User: The target is the SUI1 domain-containing protein: MVDIDIQIPSAFDPFAEAKDSGAPGAKEYVHIRIQQRNGKKSLTTVQGLRKEFSYEKILKDLKKEFCCNGNVVQDKELGKVIQLQGDQRKNVSHFLVTAGVVKKDQIKIHGF

The starting antibody Fv, numbered sequentially along each chain, is: VH: EVTLKESGPALVKPTQTLTLTCTFSGFSISELFTVAGWIRQPPGKALEWLANIFWNDDKYYNPSLKNRLTISKDTSKNQVVLTMTNMDPVDTATYYCARLGAVSFDVWGQGTMVTVSS VL: DIQMTQSPSSLSASVGDRVTITCLASEDIDVSLAWYQQKPGKAPKLLIYALNILKSGVPSRFSGSGSGTDYTLTISSLQPEDFATYYCQQSYSPSFTFGGGTKVEIK

Folding the sequences together gives this model.
Amino acid sequence: MVDIDIQIPSAFDPFAEAKDSGAPGAKEYVHIRIQQRNGKKSLTTVQGLRKEFSYEKILKDLKKEFCCNGNVVQDKELGKVIQLQGDQRKNVSHFLVTAGVVKKDQIKIHGF
Amino acid sequence: EVTLKESGPALVKPTQTLTLTCTFSGFSISELFTVAGWIRQPPGKALEWLANIFWNDDKYYNPSLKNRLTISKDTSKNQVVLTMTNMDPVDTATYYCARLGAVSFDVWGQGTMVTVSS
Amino acid sequence: DIQMTQSPSSLSASVGDRVTITCLASEDIDVSLAWYQQKPGKAPKLLIYALNILKSGVPSRFSGSGSGTDYTLTISSLQPEDFATYYCQQSYSPSFTFGGGTKVEIK
């Protein structure tokens, strides 16, 4: 499985929605979002996983099971974020819960 | 290549405790996010899930059997162990161990037949 | 505990027929459904996971579909090697459950 080789316009911040959602009183959630790209397939982003988890291991398992490209990116404000090609929101949620990585009530799925 | 092999007694008397061991080859049960499970199948009948054990040692059991089941790991031997107490002739079945891939049981052992009779 | 009700319990069909097997969940299980094939004397074999994703090596005549509580395995053109028993299984809850199975017999 090859890594994502995606060119994103320099003025575009793929995590802008996540940064705008930092309201007071927000619970510690894992956020699964969809991001539309200009002329390309959408991206699914996963943000807020516990820092002690291996994001690379999680990414490897997701790419293997769902046959998709993906990458771990480092964001200055959000920390590590997993990116997956396509709309993988339901598949990621299913994996995270079934593998015991996150409880169902600690996941927020955004978009639409 | 990942393989699983069940081992234990082929014959158990009523009321005895059954202990089954599943040995993993080609894969470590210590791998993060690994889940292993046990499933049984009485002759000619449907599959019945028994228990799962997670990488973080969380354990889940079939609610109808939970008072009789114990699942554990022995990471030094790369094994998962199932114990079932108070065996009865209705518990006669083929017992399978399986690994949960990301979301489904993708690798199964060959199964071991356990007969419960006097 | 999530109950999985599978129908029919058995069916007979001819080579080339389209075969449909239904699984009903007692609550919404979203995409957390798998289908297994089991031949006599063998361990089950994973066919489809996460609702509609074919396991590597599974022929494209197999497909999965459904949503909410209603799920379907379809074999678009039945082949002689498809004689087997098929099981659905939910993994939405930590307490997994299997359907009762559907035996497919070739006429």

Expert: All structures and binding outcomes here are computed predictions, not measurements.

User: What does light-chain Val31Phe do?

Expert: It is expected to hurt badly. Valine rests against target Lys90 and His94, whereas phenylalanine leaves the antibody without a reliably modelled placement. The ring may be too bulky beside this helix.

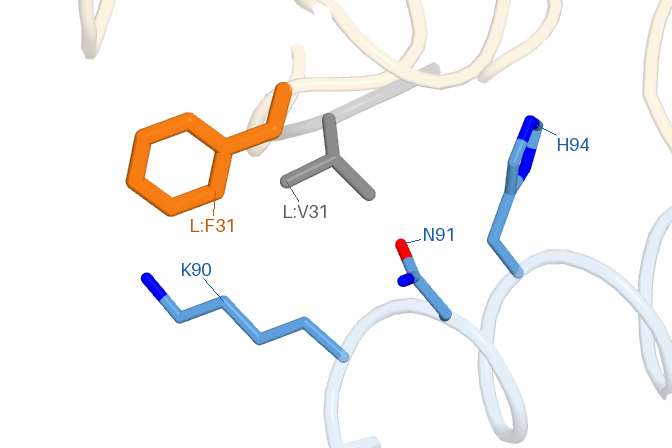
Light-chain Val31Phe overlaid on the earlier pose, with the old side chain gray, the new one orange, and target Lys90, Asn91 and His94 blue. In every panel, a dashed line is a polar contact in that particular model; the text goes by what most predictions agree on, which may be fewer bonds.

User: And light-chain Ser91Tyr?

Expert: A large predicted loss. Serine only grazes target His94 and Thr98, and with tyrosine the binding geometry becomes uncertain. Faint contact need not mean spare room.

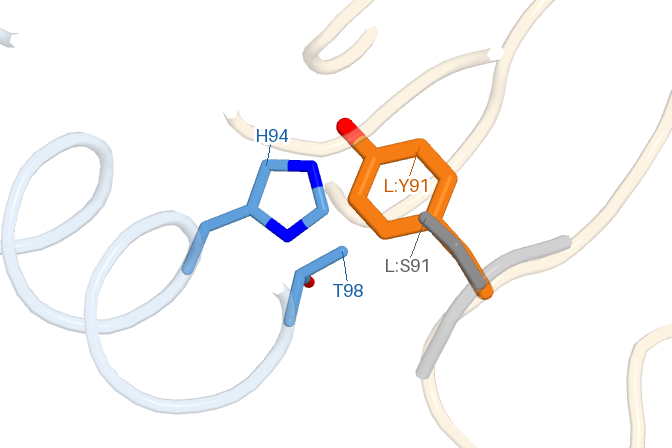
Light-chain Ser91Tyr overlaid on the earlier pose, beside target His94 and Thr98.

User: What about heavy-chain Val103Gln?

Expert: This step is expected to hurt severely. Valine sits against target His94 and Phe95; glutamine gives no dependable complex. A longer, polar side chain probably suits this aromatic patch poorly.

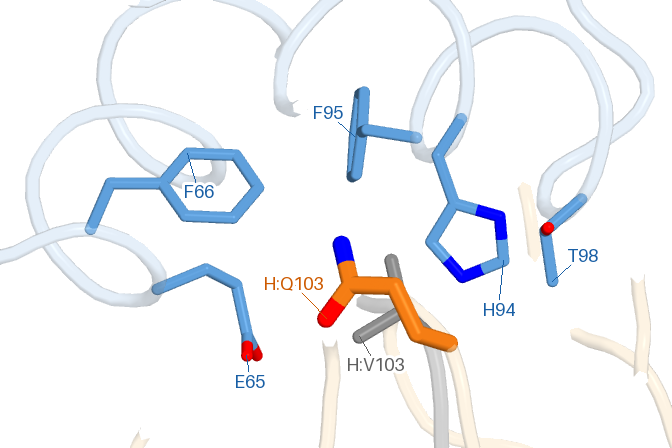
Heavy-chain Val103Gln among target Glu65, Phe66, His94, Phe95 and Thr98.

User: How does heavy-chain Leu100Tyr/light-chain Ala50Arg fare?

Expert: The prediction is essentially unchanged, so the start remains the running best. Tyrosine keeps leucine's contact with target Thr98. Alanine skims target Phe66, Asn91 and His94, while arginine lies against Lys90, Asn91 and His94 and hydrogen-bonds to Asn91.

Nearby, heavy-chain Ala102 gains a backbone hydrogen bond to target Thr98, and heavy-chain Val103 trades target Phe95 for Glu65 and Phe66. Light-chain Val31 and Ser32 lose their packing against target His94, so the changes may cancel.

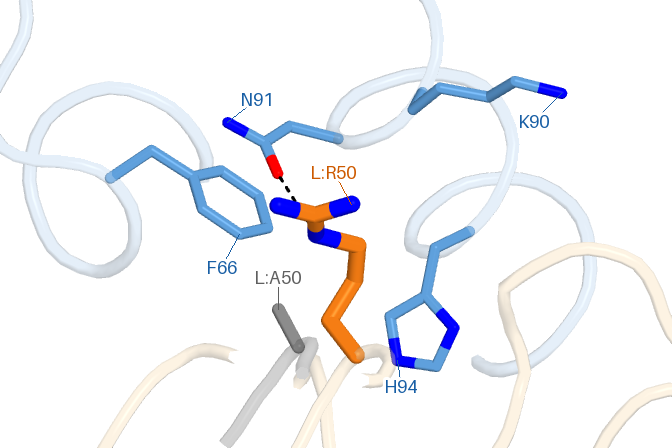
Light-chain Ala50Arg with target Phe66, Lys90, Asn91 and His94.

User: And heavy-chain Leu100Val?

Expert: It is predicted to be neutral and is not kept. The shorter valine nearly loses leucine's contact with target Thr98, suggesting that this contact contributes little.

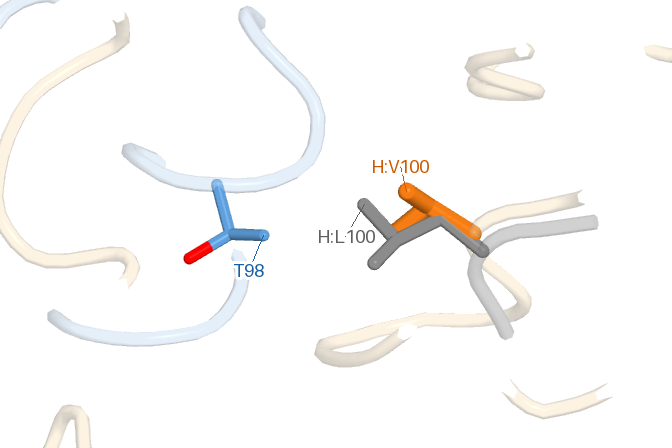
Heavy-chain Leu100Val beside target Thr98.

User: What happens with light-chain Ser32Tyr?

Expert: The predicted loss is large. Serine touches and hydrogen-bonds to target His94, but the tyrosine variant cannot be placed with confidence. Its ring probably crowds the helix.

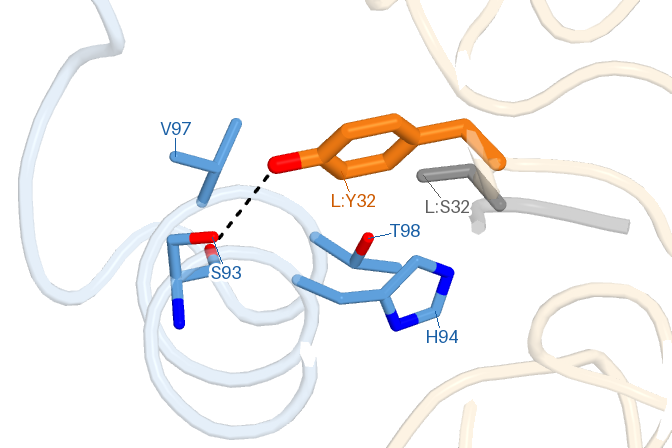
Light-chain Ser32Tyr near target Ser93, His94, Val97 and Thr98.

User: And light-chain Ser32Gly?

Expert: It is expected to help and becomes the running best. Glycine gives up serine's hydrogen bond and most of its contact with target His94, while light-chain Ser91 gains a hydrogen bond to that histidine. Removing the side chain may let the neighbouring loop settle more favorably.

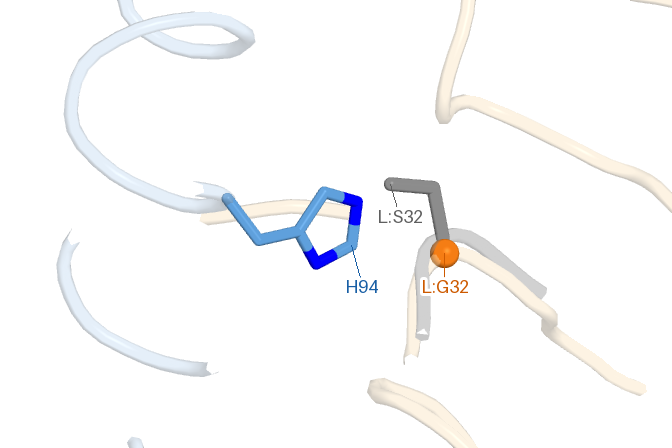
Light-chain Ser32Gly beside target His94.

User: From there, what does heavy-chain Ala102Tyr/light-chain Ser91Arg do?

Expert: It brings a steep predicted loss. Alanine contacts target Glu65 and Phe95 and makes a backbone hydrogen bond to Thr98, while serine bonds to His94. With both enlarged, no trustworthy arrangement emerges. Crowding is plausible, but neither edit can be blamed alone.

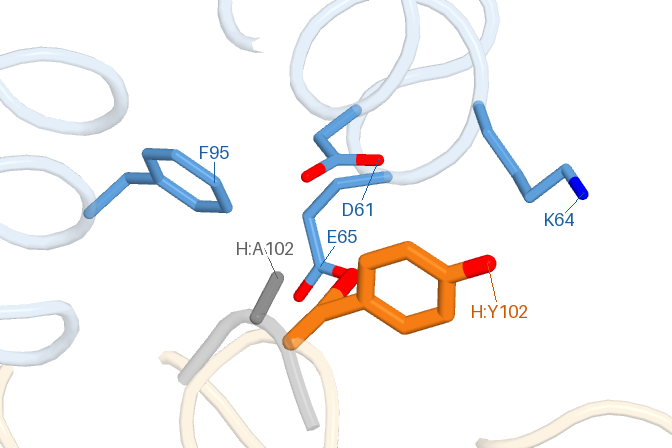
Heavy-chain Ala102Tyr among target Asp61, Lys64, Glu65 and Phe95.

User: How about heavy-chain Glu31Asp/Val35Tyr?

Expert: The pair is expected to hurt greatly. In the running best, glutamate just reaches target Lys57 and valine rests on target Ala99; afterwards, the contacts are uncertain. Aspartate keeps the charge with less reach and tyrosine adds bulk, but this step cannot separate their effects.

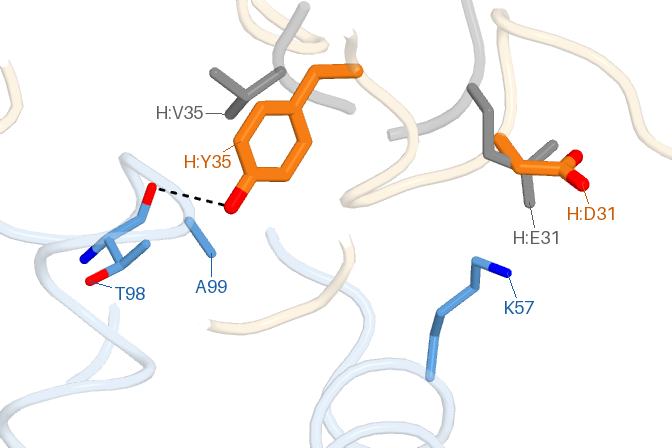
Heavy-chain Glu31Asp/Val35Tyr with target Lys57, Thr98 and Ala99.

User: What about light-chain Gly32Asn?

Expert: A large predicted loss, so glycine stays. Asparagine touches and hydrogen-bonds to target His94, which glycine hardly contacts, so the contacts alone do not explain the result. Together with serine and tyrosine, it suggests that this position does best without a side chain.

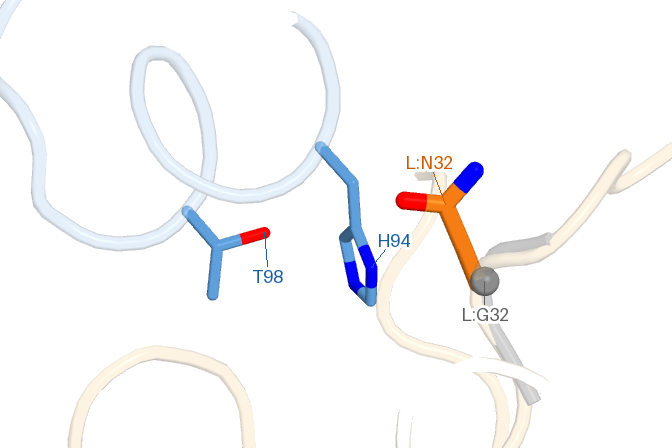
Light-chain Gly32Asn beside target His94 and Thr98.

User: And heavy-chain Phe33Ile?

Expert: This edit is expected to hurt sharply. Phenylalanine nestles among target Phe53, Lys57, Ile58 and Val101, while isoleucine yields no reliable binding mode. Although also hydrophobic, it probably cannot cover this patch as a broad, flat ring does.

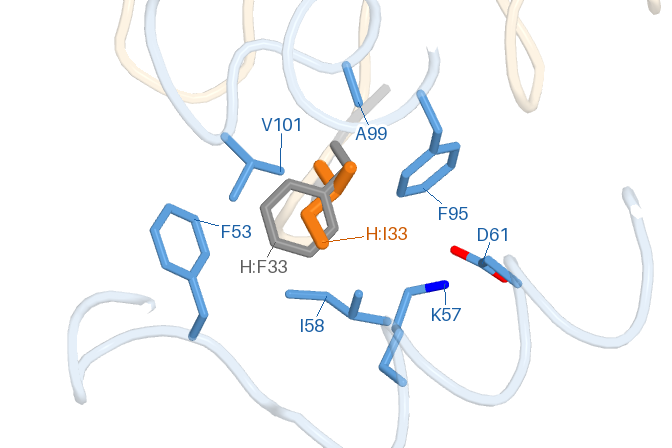
Heavy-chain Phe33Ile amid target residues including Phe53, Lys57, Ile58 and Val101.

User: What does light-chain Ala50Val do?

Expert: It is a predicted loss and is dropped. Alanine lightly brushes target Phe66, Asn91 and His94, whereas valine presses against Phe66 and Asn91. Closer hydrophobic contact might seem useful, and the contacts leave the loss unexplained.

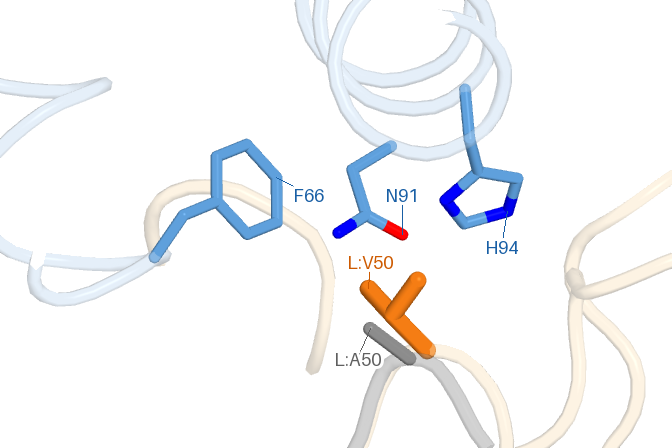
Light-chain Ala50Val with target Phe66, Asn91 and His94.

User: How does heavy-chain Asn56Asp fare?

Expert: The predicted loss is severe. Asparagine only skirts target Gly100, yet with aspartate the complex is no longer confidently modelled. Replacing a neutral hydrogen-bond donor with a negative charge might disturb the loop, but so faint a contact does not establish a cause.

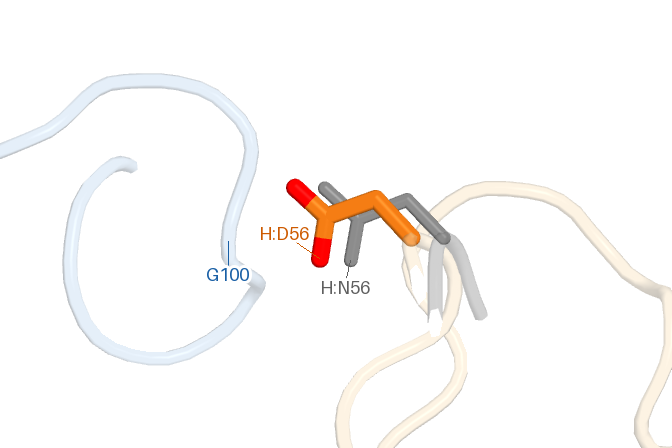
Heavy-chain Asn56Asp overlaid on the earlier pose, beside target Gly100.

User: And heavy-chain Leu32Ile/light-chain Asp30Glu?

Expert: A predicted gain, and both edits join the running best. Leucine is marginally in contact with target Ser54 and Lys57, while isoleucine, branching nearer the backbone, fits against Phe53 and Lys57. Aspartate touches target Lys90 and forms a salt bridge with it; the longer glutamate pairs with Lys104 instead. Either edit, or both, could account for the gain.

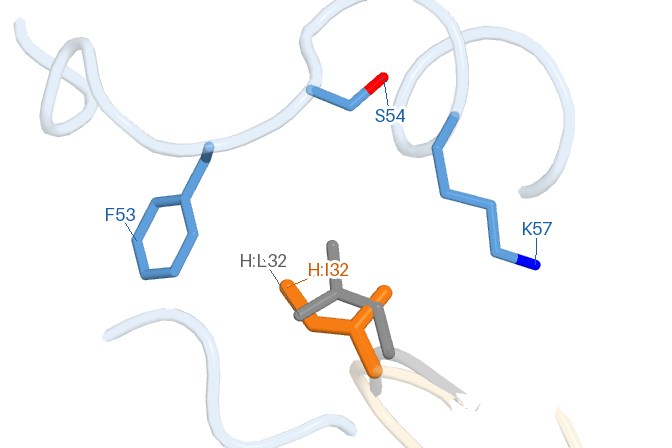
Heavy-chain Leu32Ile with target Phe53, Ser54 and Lys57.

User: What about heavy-chain Ile32Val/Phe33Ile?

Expert: Together they are expected to hurt badly. Both existing residues lean on target Phe53 and Lys57, and phenylalanine also reaches Ile58 and Val101. The variant has no dependable placement. Phe33Ile already gives a large predicted loss alone, so losing the ring may be enough; valine's share is unknown.

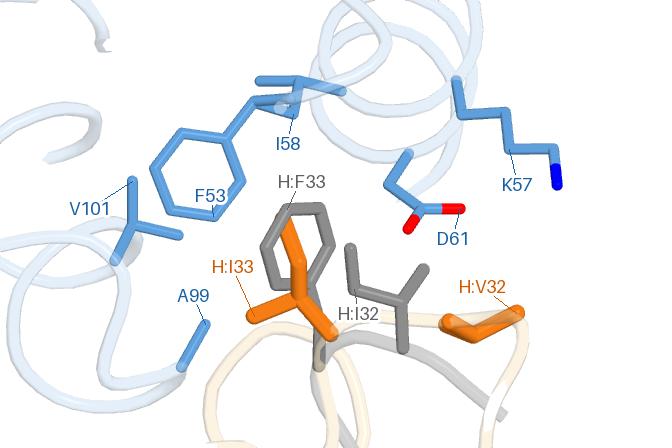
Heavy-chain Ile32Val/Phe33Ile amid target residues including Phe53, Lys57, Ile58 and Val101.

User: And heavy-chain Ala102Gly?

Expert: This step is expected to help and gives the new running best. Glycine sheds alanine's packing against target Glu65 and Phe95 but keeps the backbone hydrogen bond to Thr98. Heavy-chain Val103 gains a backbone hydrogen bond to target Glu65. Less bulk or more flexibility may let the loop fit better between the helices.

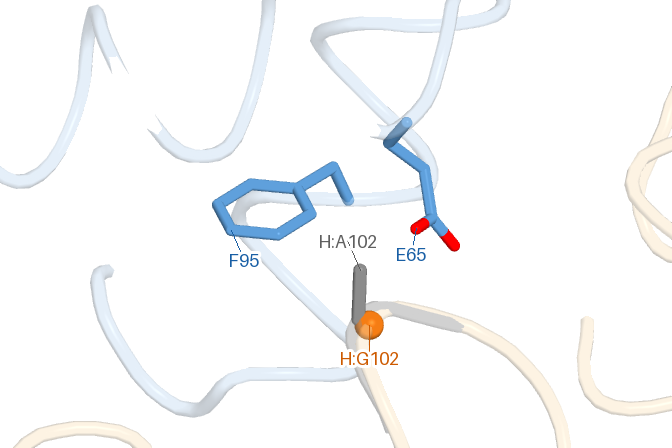
Heavy-chain Ala102Gly beside target Glu65 and Phe95.

User: Which design is best overall?

Expert: The one carrying heavy-chain Leu32Ile/Ala102Gly and light-chain Asp30Glu/Ser32Gly, a large predicted gain over the start with a confidently modelled interface: VH: EVTLKESGPALVKPTQTLTLTCTFSGFSISEIFTVAGWIRQPPGKALEWLANIFWNDDKYYNPSLKNRLTISKDTSKNQVVLTMTNMDPVDTATYYCARLGGVSFDVWGQGTMVTVSS VL: DIQMTQSPSSLSASVGDRVTITCLASEDIEVGLAWYQQKPGKAPKLLIYALNILKSGVPSRFSGSGSGTDYTLTISSLQPEDFATYYCQQSYSPSFTFGGGTKVEIK

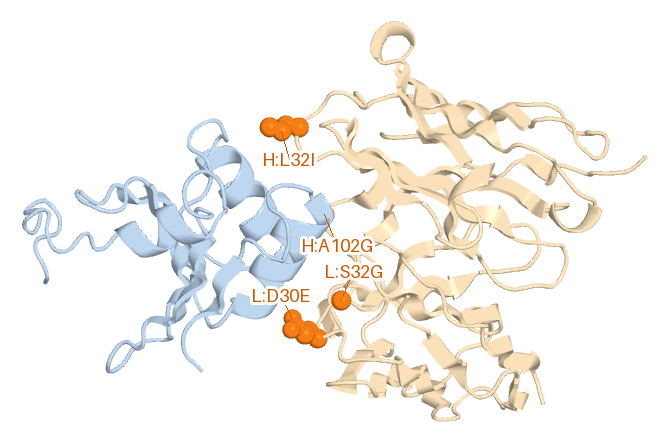
The whole final complex, with the target pale blue, the binder pale orange and side chains that differ from the start as orange spheres.

User: What does this target want from a binder?

Expert: The predictions favor an aromatic ring at heavy-chain 33 against target Phe53, Lys57, Ile58 and Val101. Isoleucine at heavy-chain 32 adds to that patch, though its predicted gain is seen only alongside light-chain Glu30. Around target His94, they favor compact valines at heavy-chain 103 and light-chain 31, and a small hydrogen-bonding serine at light-chain 91. Glycine is preferred at light-chain 32 and heavy-chain 102, apparently letting neighbours form hydrogen bonds.

In the final model, heavy-chain Phe54 and Trp55 cover target Ala99 and Gly100, and light-chain Tyr49 and Tyr92 hydrogen-bond to target Glu65 and Lys104, respectively. Heavy-chain Glu31 and Asp58 form salt bridges with target Lys57 and Lys103, while light-chain Glu30 now rests on target Lys90 without its Lys104 bridge. No step isolates these contributions.

Heavy-chain 100 appears tolerant. The predictions disfavor bulky rings at light-chain 31, 32 and 91, valine at light-chain 50, glutamine at heavy-chain 103, aspartate at heavy-chain 56, and trading the heavy-chain Phe33 ring for isoleucine.